Scientist: The target is a BolA-like protein from Paramecium: MNQIKYSFCKVRNLLLQKLTQDFTPEHLSIINESNLHSVPKGSETHFKITIVSNEFENKSHILRHRSIYQSIDNLKNDYKIHAIQITAKTSNEWQKSTEVNPTPSCRGGSKVKSS

The starting nanobody, numbered sequentially, is: QVQLVESGGGLVQAGDSLRLSCAASGRTDSISLVAWFRQAPGKEREFVAAILLVVGYTYYADSVRGRFTISKDNAKNTVNLRMNSLKSEDTAIYYCAADTDEESIWIIDEGSYDYWGQGTQVTVSS

The two are predicted to dock like this:
Amino acid sequence: MNQIKYSFCKVRNLLLQKLTQDFTPEHLSIINESNLHSVPKGSETHFKITIVSNEFENKSHILRHRSIYQSIDNLKNDYKIHAIQITAKTSNEWQKSTEVNPTPSCRGGSKVKSS
Amino acid sequence: QVQLVESGGGLVQAGDSLRLSCAASGRTDSISLVAWFRQAPGKEREFVAAILLVVGYTYYADSVRGRFTISKDNAKNTVNLRMNSLKSEDTAIYYCAADTDEESIWIIDEGSYDYWGQGTQVTVSS
């Protein structure tokens, strides 16, 4: 049933598979932002990733980013991903962020129903 | 444009197993995430288990991990919840929920699910 979606979003789905395997997230957002750059239509070269996981507990911002890049390094090289913007938080950090700044710009409709 | 129907609920004894099924109709190829939630009398609805269909990623609430298994049955086009070692605390109305957003995936937040079934009662007697 979902074969057509997999075919059209190959790199995003590979990122999704790897990040869910390595970090068991409770929230994961992977947005293909390639259309904001001078690249062919359908390109998968620029991503914005938000990942919420308790695997980041007691890890600094730098260590979280390093572990994420280590997880996806082969995909980044094999599929020529140009840029990845990463936000990596624990569940507790995410709750405090949404309590202070409800509906921040970069998360679209994910906050619509939770207030 | 998506309709969900749960089945398989009933009255069982503690220690028994039960299998719930969630059948989807309508624009089912748009569904990316399917979850089970439950609501016991007098309590808020809580997350039970979810499956992210495109990659087969499964996630479980701590209270059911190791006892419950969520899976997709491609032949029947259903998402099933096999519940083993049932306890009286598992007594609840079980709801199937679905989301179609592939870019932003909120697994445990019930507010992120746009489509809901009407629920099926599971009662575990001791």

All structures and binding outcomes here are predictions, with no experimental measurements behind them.

The first candidate is S104->G + I107->L, in the binder's CDR3. What do those residues touch?

Colleague: S104 grazes target H27, L28 and S29, while I107 packs against target E26 and pairs with its backbone. Predicted affinity falls sharply, and no reliable pose emerges. Glycine's flexibility or leucine's different branching may unsettle the loop where it lies along the target's strand.

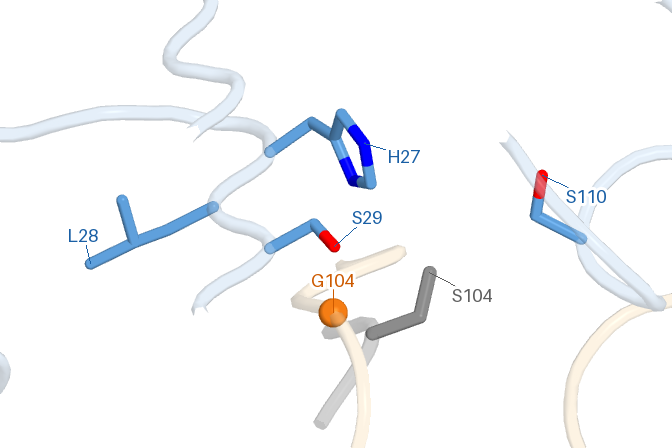
S104->G beside target H27, L28, S29 and S110, with old side chains gray, new ones orange and target residues blue. Each close-up shows one of several predicted models, with close polar atoms joined by dashes; the text goes by what most predictions agree on, which may be fewer bonds.

Scientist: Back on the starting design, our baseline, what about E102->D + I108->K?

Colleague: In CDR3, E102 forms salt bridges with target K5 and R12, and I108 rests against target E26. The candidate is predicted to bind much more weakly, with no dependable placement. Aspartate may lack the reach, or lysine may pack poorly despite complementing E26's charge.

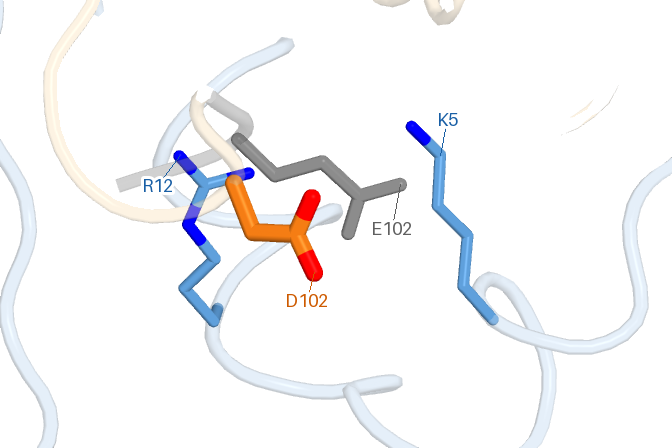
E102->D with target K5 and R12.

Scientist: And Y57->W + I107->V?

Colleague: Y57, in CDR2, contacts target T20, T24 and P25, hydrogen-bonding to the P25 backbone. I107 lies along target E26. This pair underperforms badly in silico, leaving the pose uncertain. Tryptophan lacks tyrosine's hydroxyl and valine offers less packing surface; either could matter.

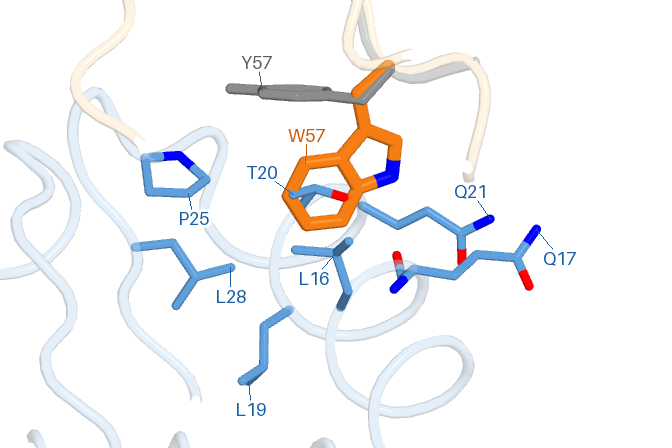
Y57->W near target L16, T20, Q21 and P25.

Scientist: What happens with L53->S + G111->W?

Colleague: Neither L53 in CDR2 nor G111 in CDR3 touches the target consistently. The candidate is far inferior by the score and has no convincing pose. Contacts don't explain this, though both residues might support loop shape.

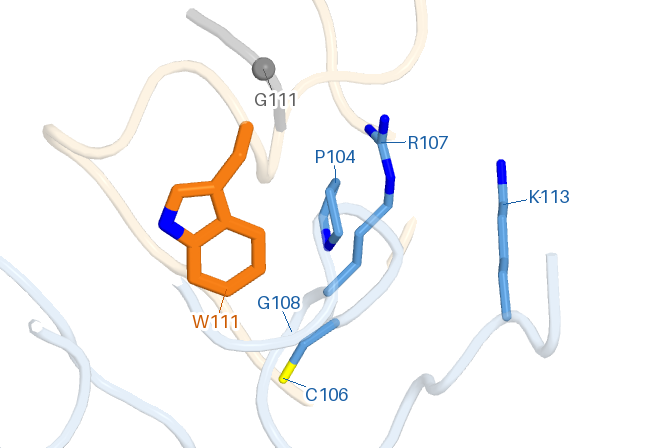
G111->W with target P104, C106, R107, G108 and K113.

Scientist: How about I105->F + I108->Y, both in CDR3?

Colleague: I105 hydrogen-bonds through its backbone to target H27 and L28, and I108 packs on target E26. Predicted affinity rises, making this the baseline. F105 keeps those bonds and adds packing against target L16, P25, H27 and L28, while Y108 stays on E26. The pose shifts: binder Y57 now bonds to target T24, Y59 takes over the P25 backbone bond, and S104 packs on target S29. Binder L52 leaves target L16, and E103 loses its bond to target S29. The phenyl ring plausibly fills a hydrophobic patch between helix and strand, though the two changes share the credit.

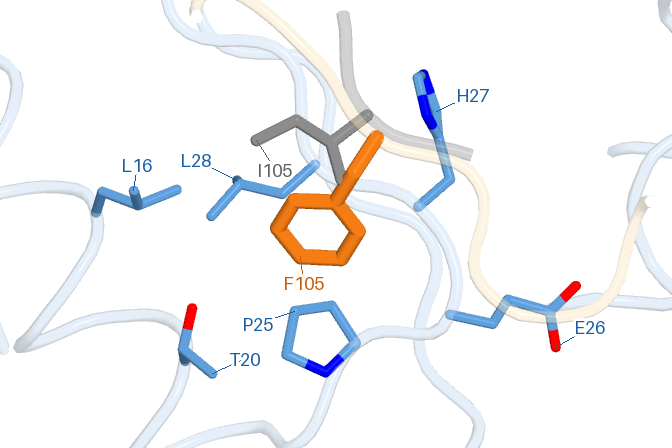
I105->F among target L16, P25, H27 and L28.

Scientist: From there, what does V54->L + E103->D + W106->S do?

Colleague: In this baseline, CDR2's V54 has no stable contact. In CDR3, E103 pairs with the backbone of target I30, and W106 bonds to target H27 while packing against it and W94. The candidate outperforms in silico, so all three changes carry forward. L54 reaches target Y6 and N13. D103 keeps the backbone pairing, packs on target I31 and gains a salt bridge to target R12. S106 retains a bond to H27. The shorter acid may meet R12 better, and tryptophan's bulk seems dispensable, but no effect is isolated.

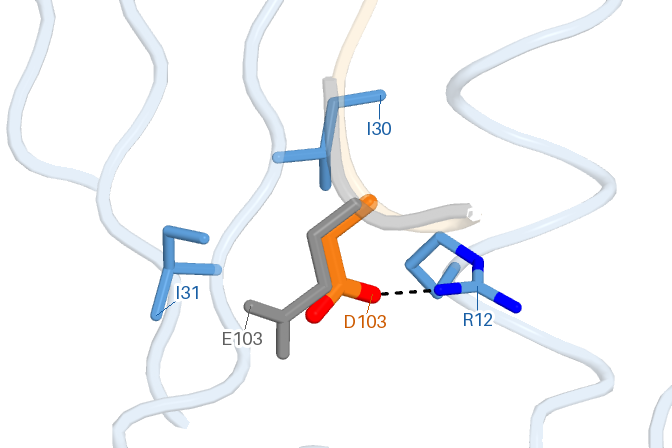
E103->D with target R12, I30 and I31.

Scientist: Next is I31->L + Y57->I + S106->D.

Colleague: Binder I31, in CDR1, only brushes target Y6. Y57 packs on target T20 and T24, bonding to the latter, and S106 bonds to target H27. Predicted affinity falls steeply, without a trustworthy pose. Isoleucine cannot supply tyrosine's side-chain hydrogen bond, and aspartate may be unwelcome near the target's acidic E26.

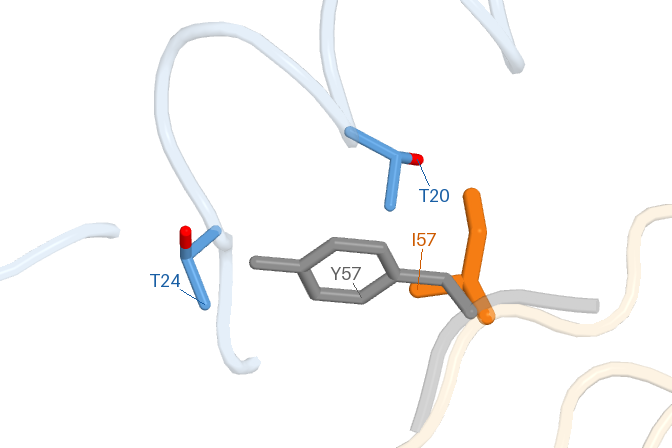
Y57->I with target T20 and T24.

Scientist: What about V55->H + D103->Y + I107->N?

Colleague: V55, in CDR2, sits against target L16 and Q17 on the helix. D103 bridges to target R12 and contacts I30 and I31, while I107 lines target E26. The candidate is predicted to bind far more weakly, and its position is unresolved. Removing a charge partner while making two hydrophobic contacts polar could account for that.

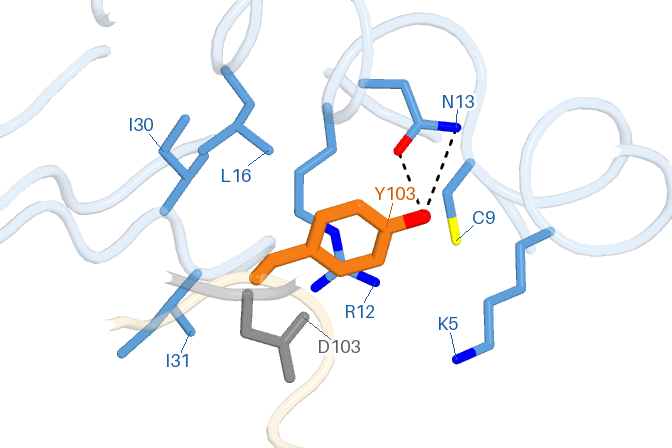
D103->Y near target R12, N13, I30 and I31.

Scientist: And D29->G + S106->N?

Colleague: Binder D29, in CDR1, touches target N2, and S106 bonds to target H27. This one underperforms heavily in silico, with no firm pose. Glycine may loosen CDR1, or asparagine may present the wrong hydrogen-bond geometry. Size alone seems an unlikely reason, since tryptophan also fits at 106.

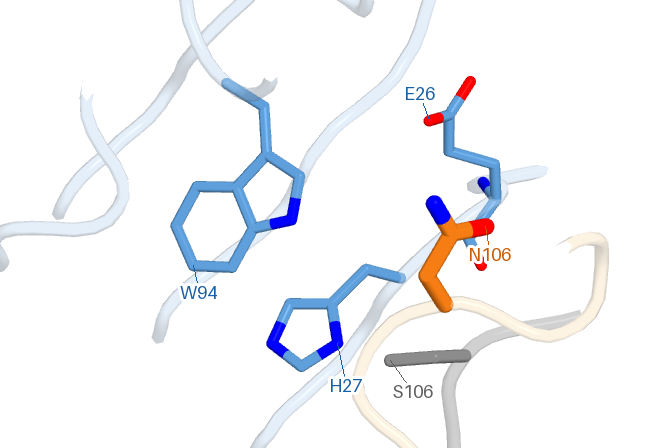
S106->N with target E26, H27 and W94.

Scientist: How does V55->L + Y59->N + Y108->S fare?

Colleague: V55 contacts target L16 and Q17. Y59, in CDR2, covers target T24 and P25 and bonds to the P25 backbone, while Y108 rests on target E26. The result is markedly inferior by the score, and no pose is credible. Replacing two rings with small polar groups probably sacrifices packing, and leucine's own effect remains unknown.

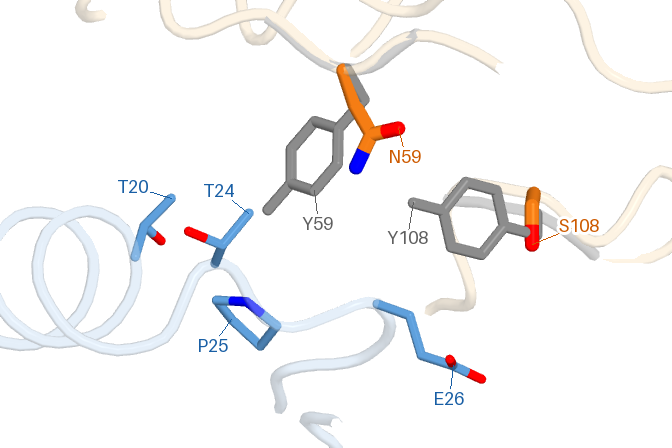
Y59->N and Y108->S with target T20, T24, P25 and E26.

Scientist: Consider F105->M + S106->D.

Colleague: F105 nestles among target L16, P25, H27 and L28, and S106 bonds to H27. Predicted affinity falls a long way, with no settled pose. Flexible methionine may fill the patch less well than a rigid ring, but aspartate at 106, shared with an earlier poor candidate, is equally suspect.

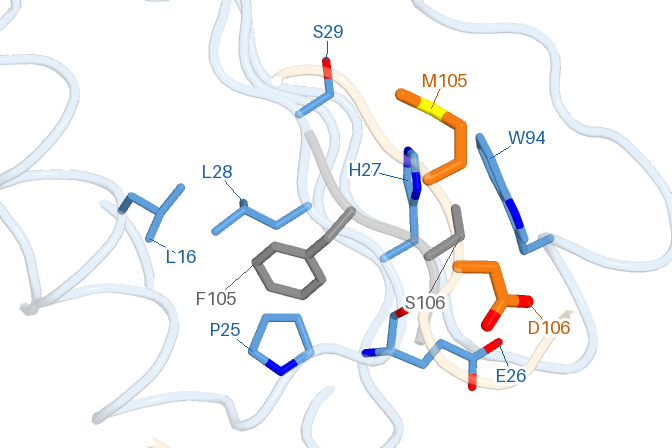
F105->M and S106->D near target L16, P25, H27 and L28.

Scientist: What about L52->F + Y57->T, in CDR2?

Colleague: L52 skims target T20, while Y57 packs there and bonds to target T24. The pair is predicted to bind much more weakly and yields no reliable placement. Threonine keeps a hydroxyl but probably cannot reach as far, and phenylalanine might crowd its neighbors.

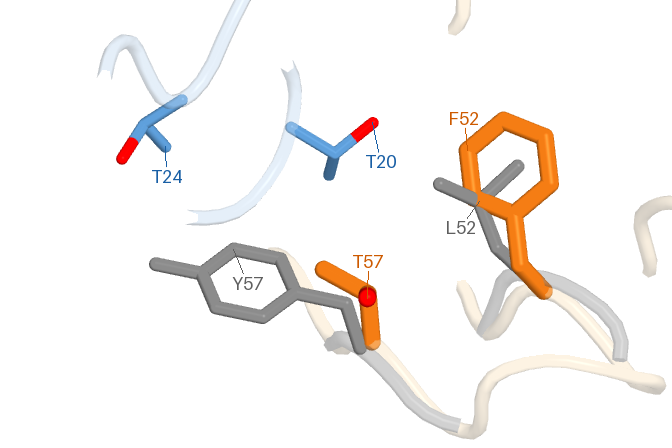
Y57->T and L52->F with target T20 and T24.

Scientist: And I31->F + F105->L?

Colleague: Binder I31 has only a glancing contact with target Y6, whereas F105 occupies the patch around target L16 and L28. The candidate underperforms by a wide margin in silico, its pose undetermined. Hydrophobicity alone may not replace the ring's broad face, although the CDR1 change could also be responsible.

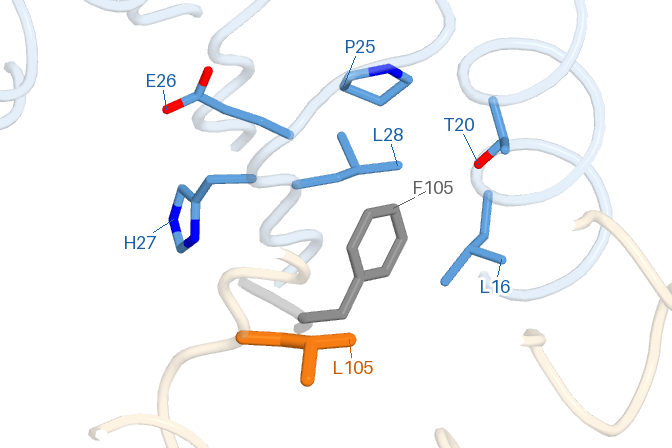
F105->L near target L16, P25, H27 and L28.

Scientist: Then I31->M + Y108->N?

Colleague: Binder I31 lightly meets target Y6, and Y108 lies against target E26. This is far inferior by the score, without a dependable pose. Asparagine may offer too little nonpolar surface, which isoleucine and tyrosine both provide. Alternatively, binder I31 may help shape CDR1.

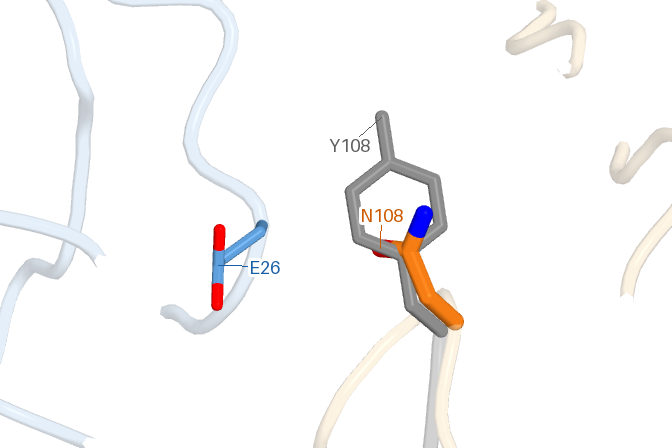
Y108->N with target E26.

Scientist: How about V55->I + D109->N?

Colleague: V55 packs on target L16 and Q17, and D109, in CDR3, makes no lasting contact. The candidate is predicted to bind more tightly and becomes the baseline. I55 now contacts target Q17 and T20, while N109 still has no steady partner. Isoleucine may suit the helix by extending valine's branched shape. Removing a negative charge could also help, but the contacts don't show how.

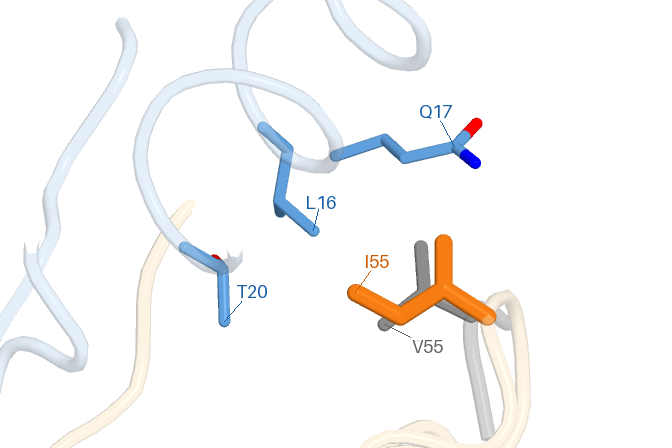
V55->I with target L16, Q17 and T20.

Scientist: On that baseline, what does L52->F + F105->E do?

Colleague: L52 just reaches target T20. F105 packs on target L16, P25 and L28, with backbone bonds to H27 and L28. Predicted affinity falls drastically, and no clear pose forms. Burying a carboxylate in that hydrophobic patch is probably costly, though L52->F also appears in another poor candidate.

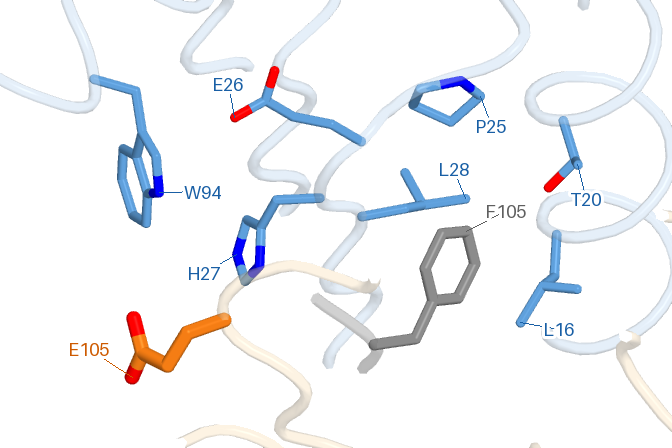
F105->E near target L16, P25, H27 and L28.

Scientist: And I55->R + Y59->H?

Colleague: I55 rests on target Q17 and T20, and Y59 covers target T24 and P25, bonding to the P25 backbone. The candidate underperforms severely in silico. In a shifted pose, R55 bonds to and packs on Q17 but loses T20, and H59 only grazes T24 and P25. Binder Y57 loses its T24 bond and D103 leaves target I31, although S106 gains packing on target H27. The new contacts apparently cannot offset the loosened grip on the target's loop.

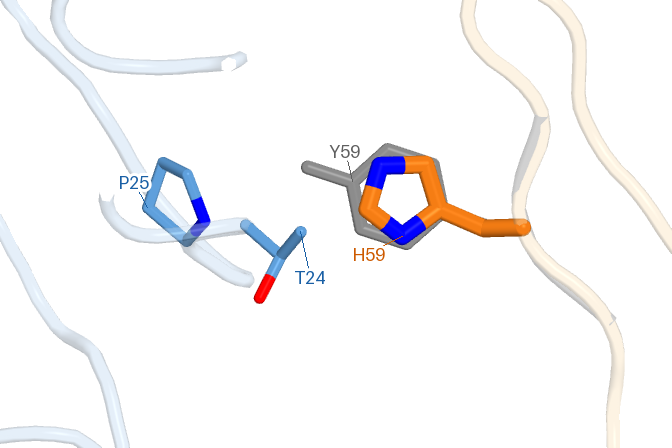
Y59->H with target T24 and P25.

Scientist: What about L54->F + I55->Y?

Colleague: L54 packs on target N13, and I55 on target Q17 and T20. This pair is predicted to bind far more weakly. F54 merely brushes target Y6, and Y55 lies on target L16 and Q17. The pose moves, and binder Y57 loses both its bond and its packing with target T24. The bulkier rings may push CDR2 out of position.

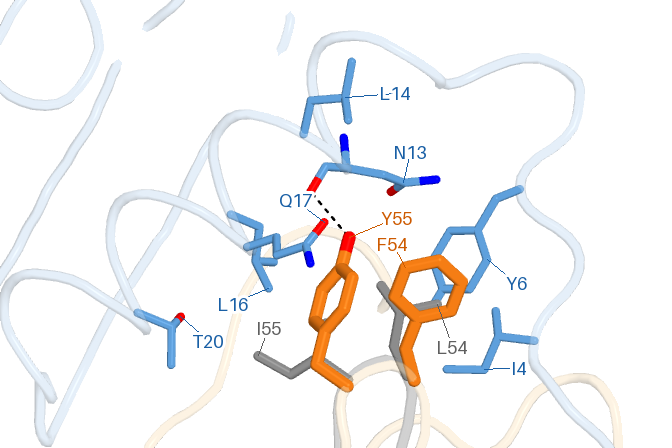
I55->Y and L54->F near target Y6, N13, L16, Q17 and T20.

Scientist: Which design is best overall?

Colleague: The one carrying V54->L + V55->I + E103->D + I105->F + W106->S + I108->Y + D109->N. It is predicted to bind far more tightly than the start, with a confidently modelled interface.

Its sequence is: QVQLVESGGGLVQAGDSLRLSCAASGRTDSISLVAWFRQAPGKEREFVAAILLLIGYTYYADSVRGRFTISKDNAKNTVNLRMNSLKSEDTAIYYCAADTDEDSFSIYNEGSYDYWGQGTQVTVSS

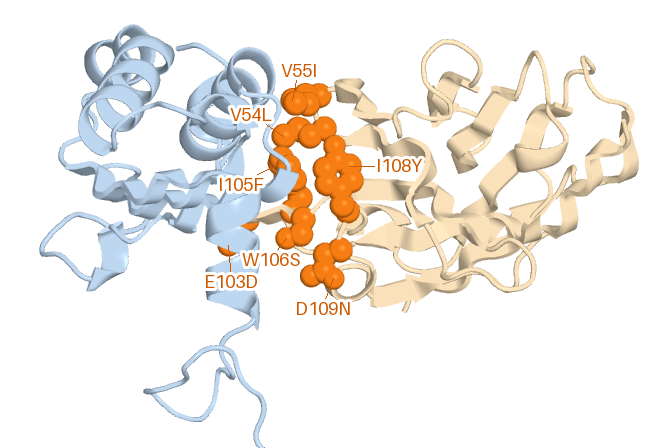
The whole final complex, with the target pale blue, the binder pale orange and side chains that differ from the start as orange spheres.

Scientist: So what does this target want from a binder?

Colleague: The predictions favor a CDR3 that pairs with the target's strand, through the backbone of binder 103, 105 and 107 to target I30, L28 and E26. Along it, they favor acids at 102 and 103 facing target R12, and phenylalanine at 105 against target L16, P25 and L28. Serine suits 104 and 106, beside target S29 and H27, with isoleucine at 107 and tyrosine at 108 over target E26.

In CDR2, they favor leucine at 54 and isoleucine at 55 against the target's helix, and tyrosines at 57 and 59 bonding to target T24 and the P25 backbone.

They disfavor replacing those tyrosines or I107, putting rings at 54 and 55, charge at 105, aspartate or asparagine at 106, and small polar residues or lysine at 108. Even residues with no steady contact can matter. Every candidate combines changes, so each single-position preference remains an inference.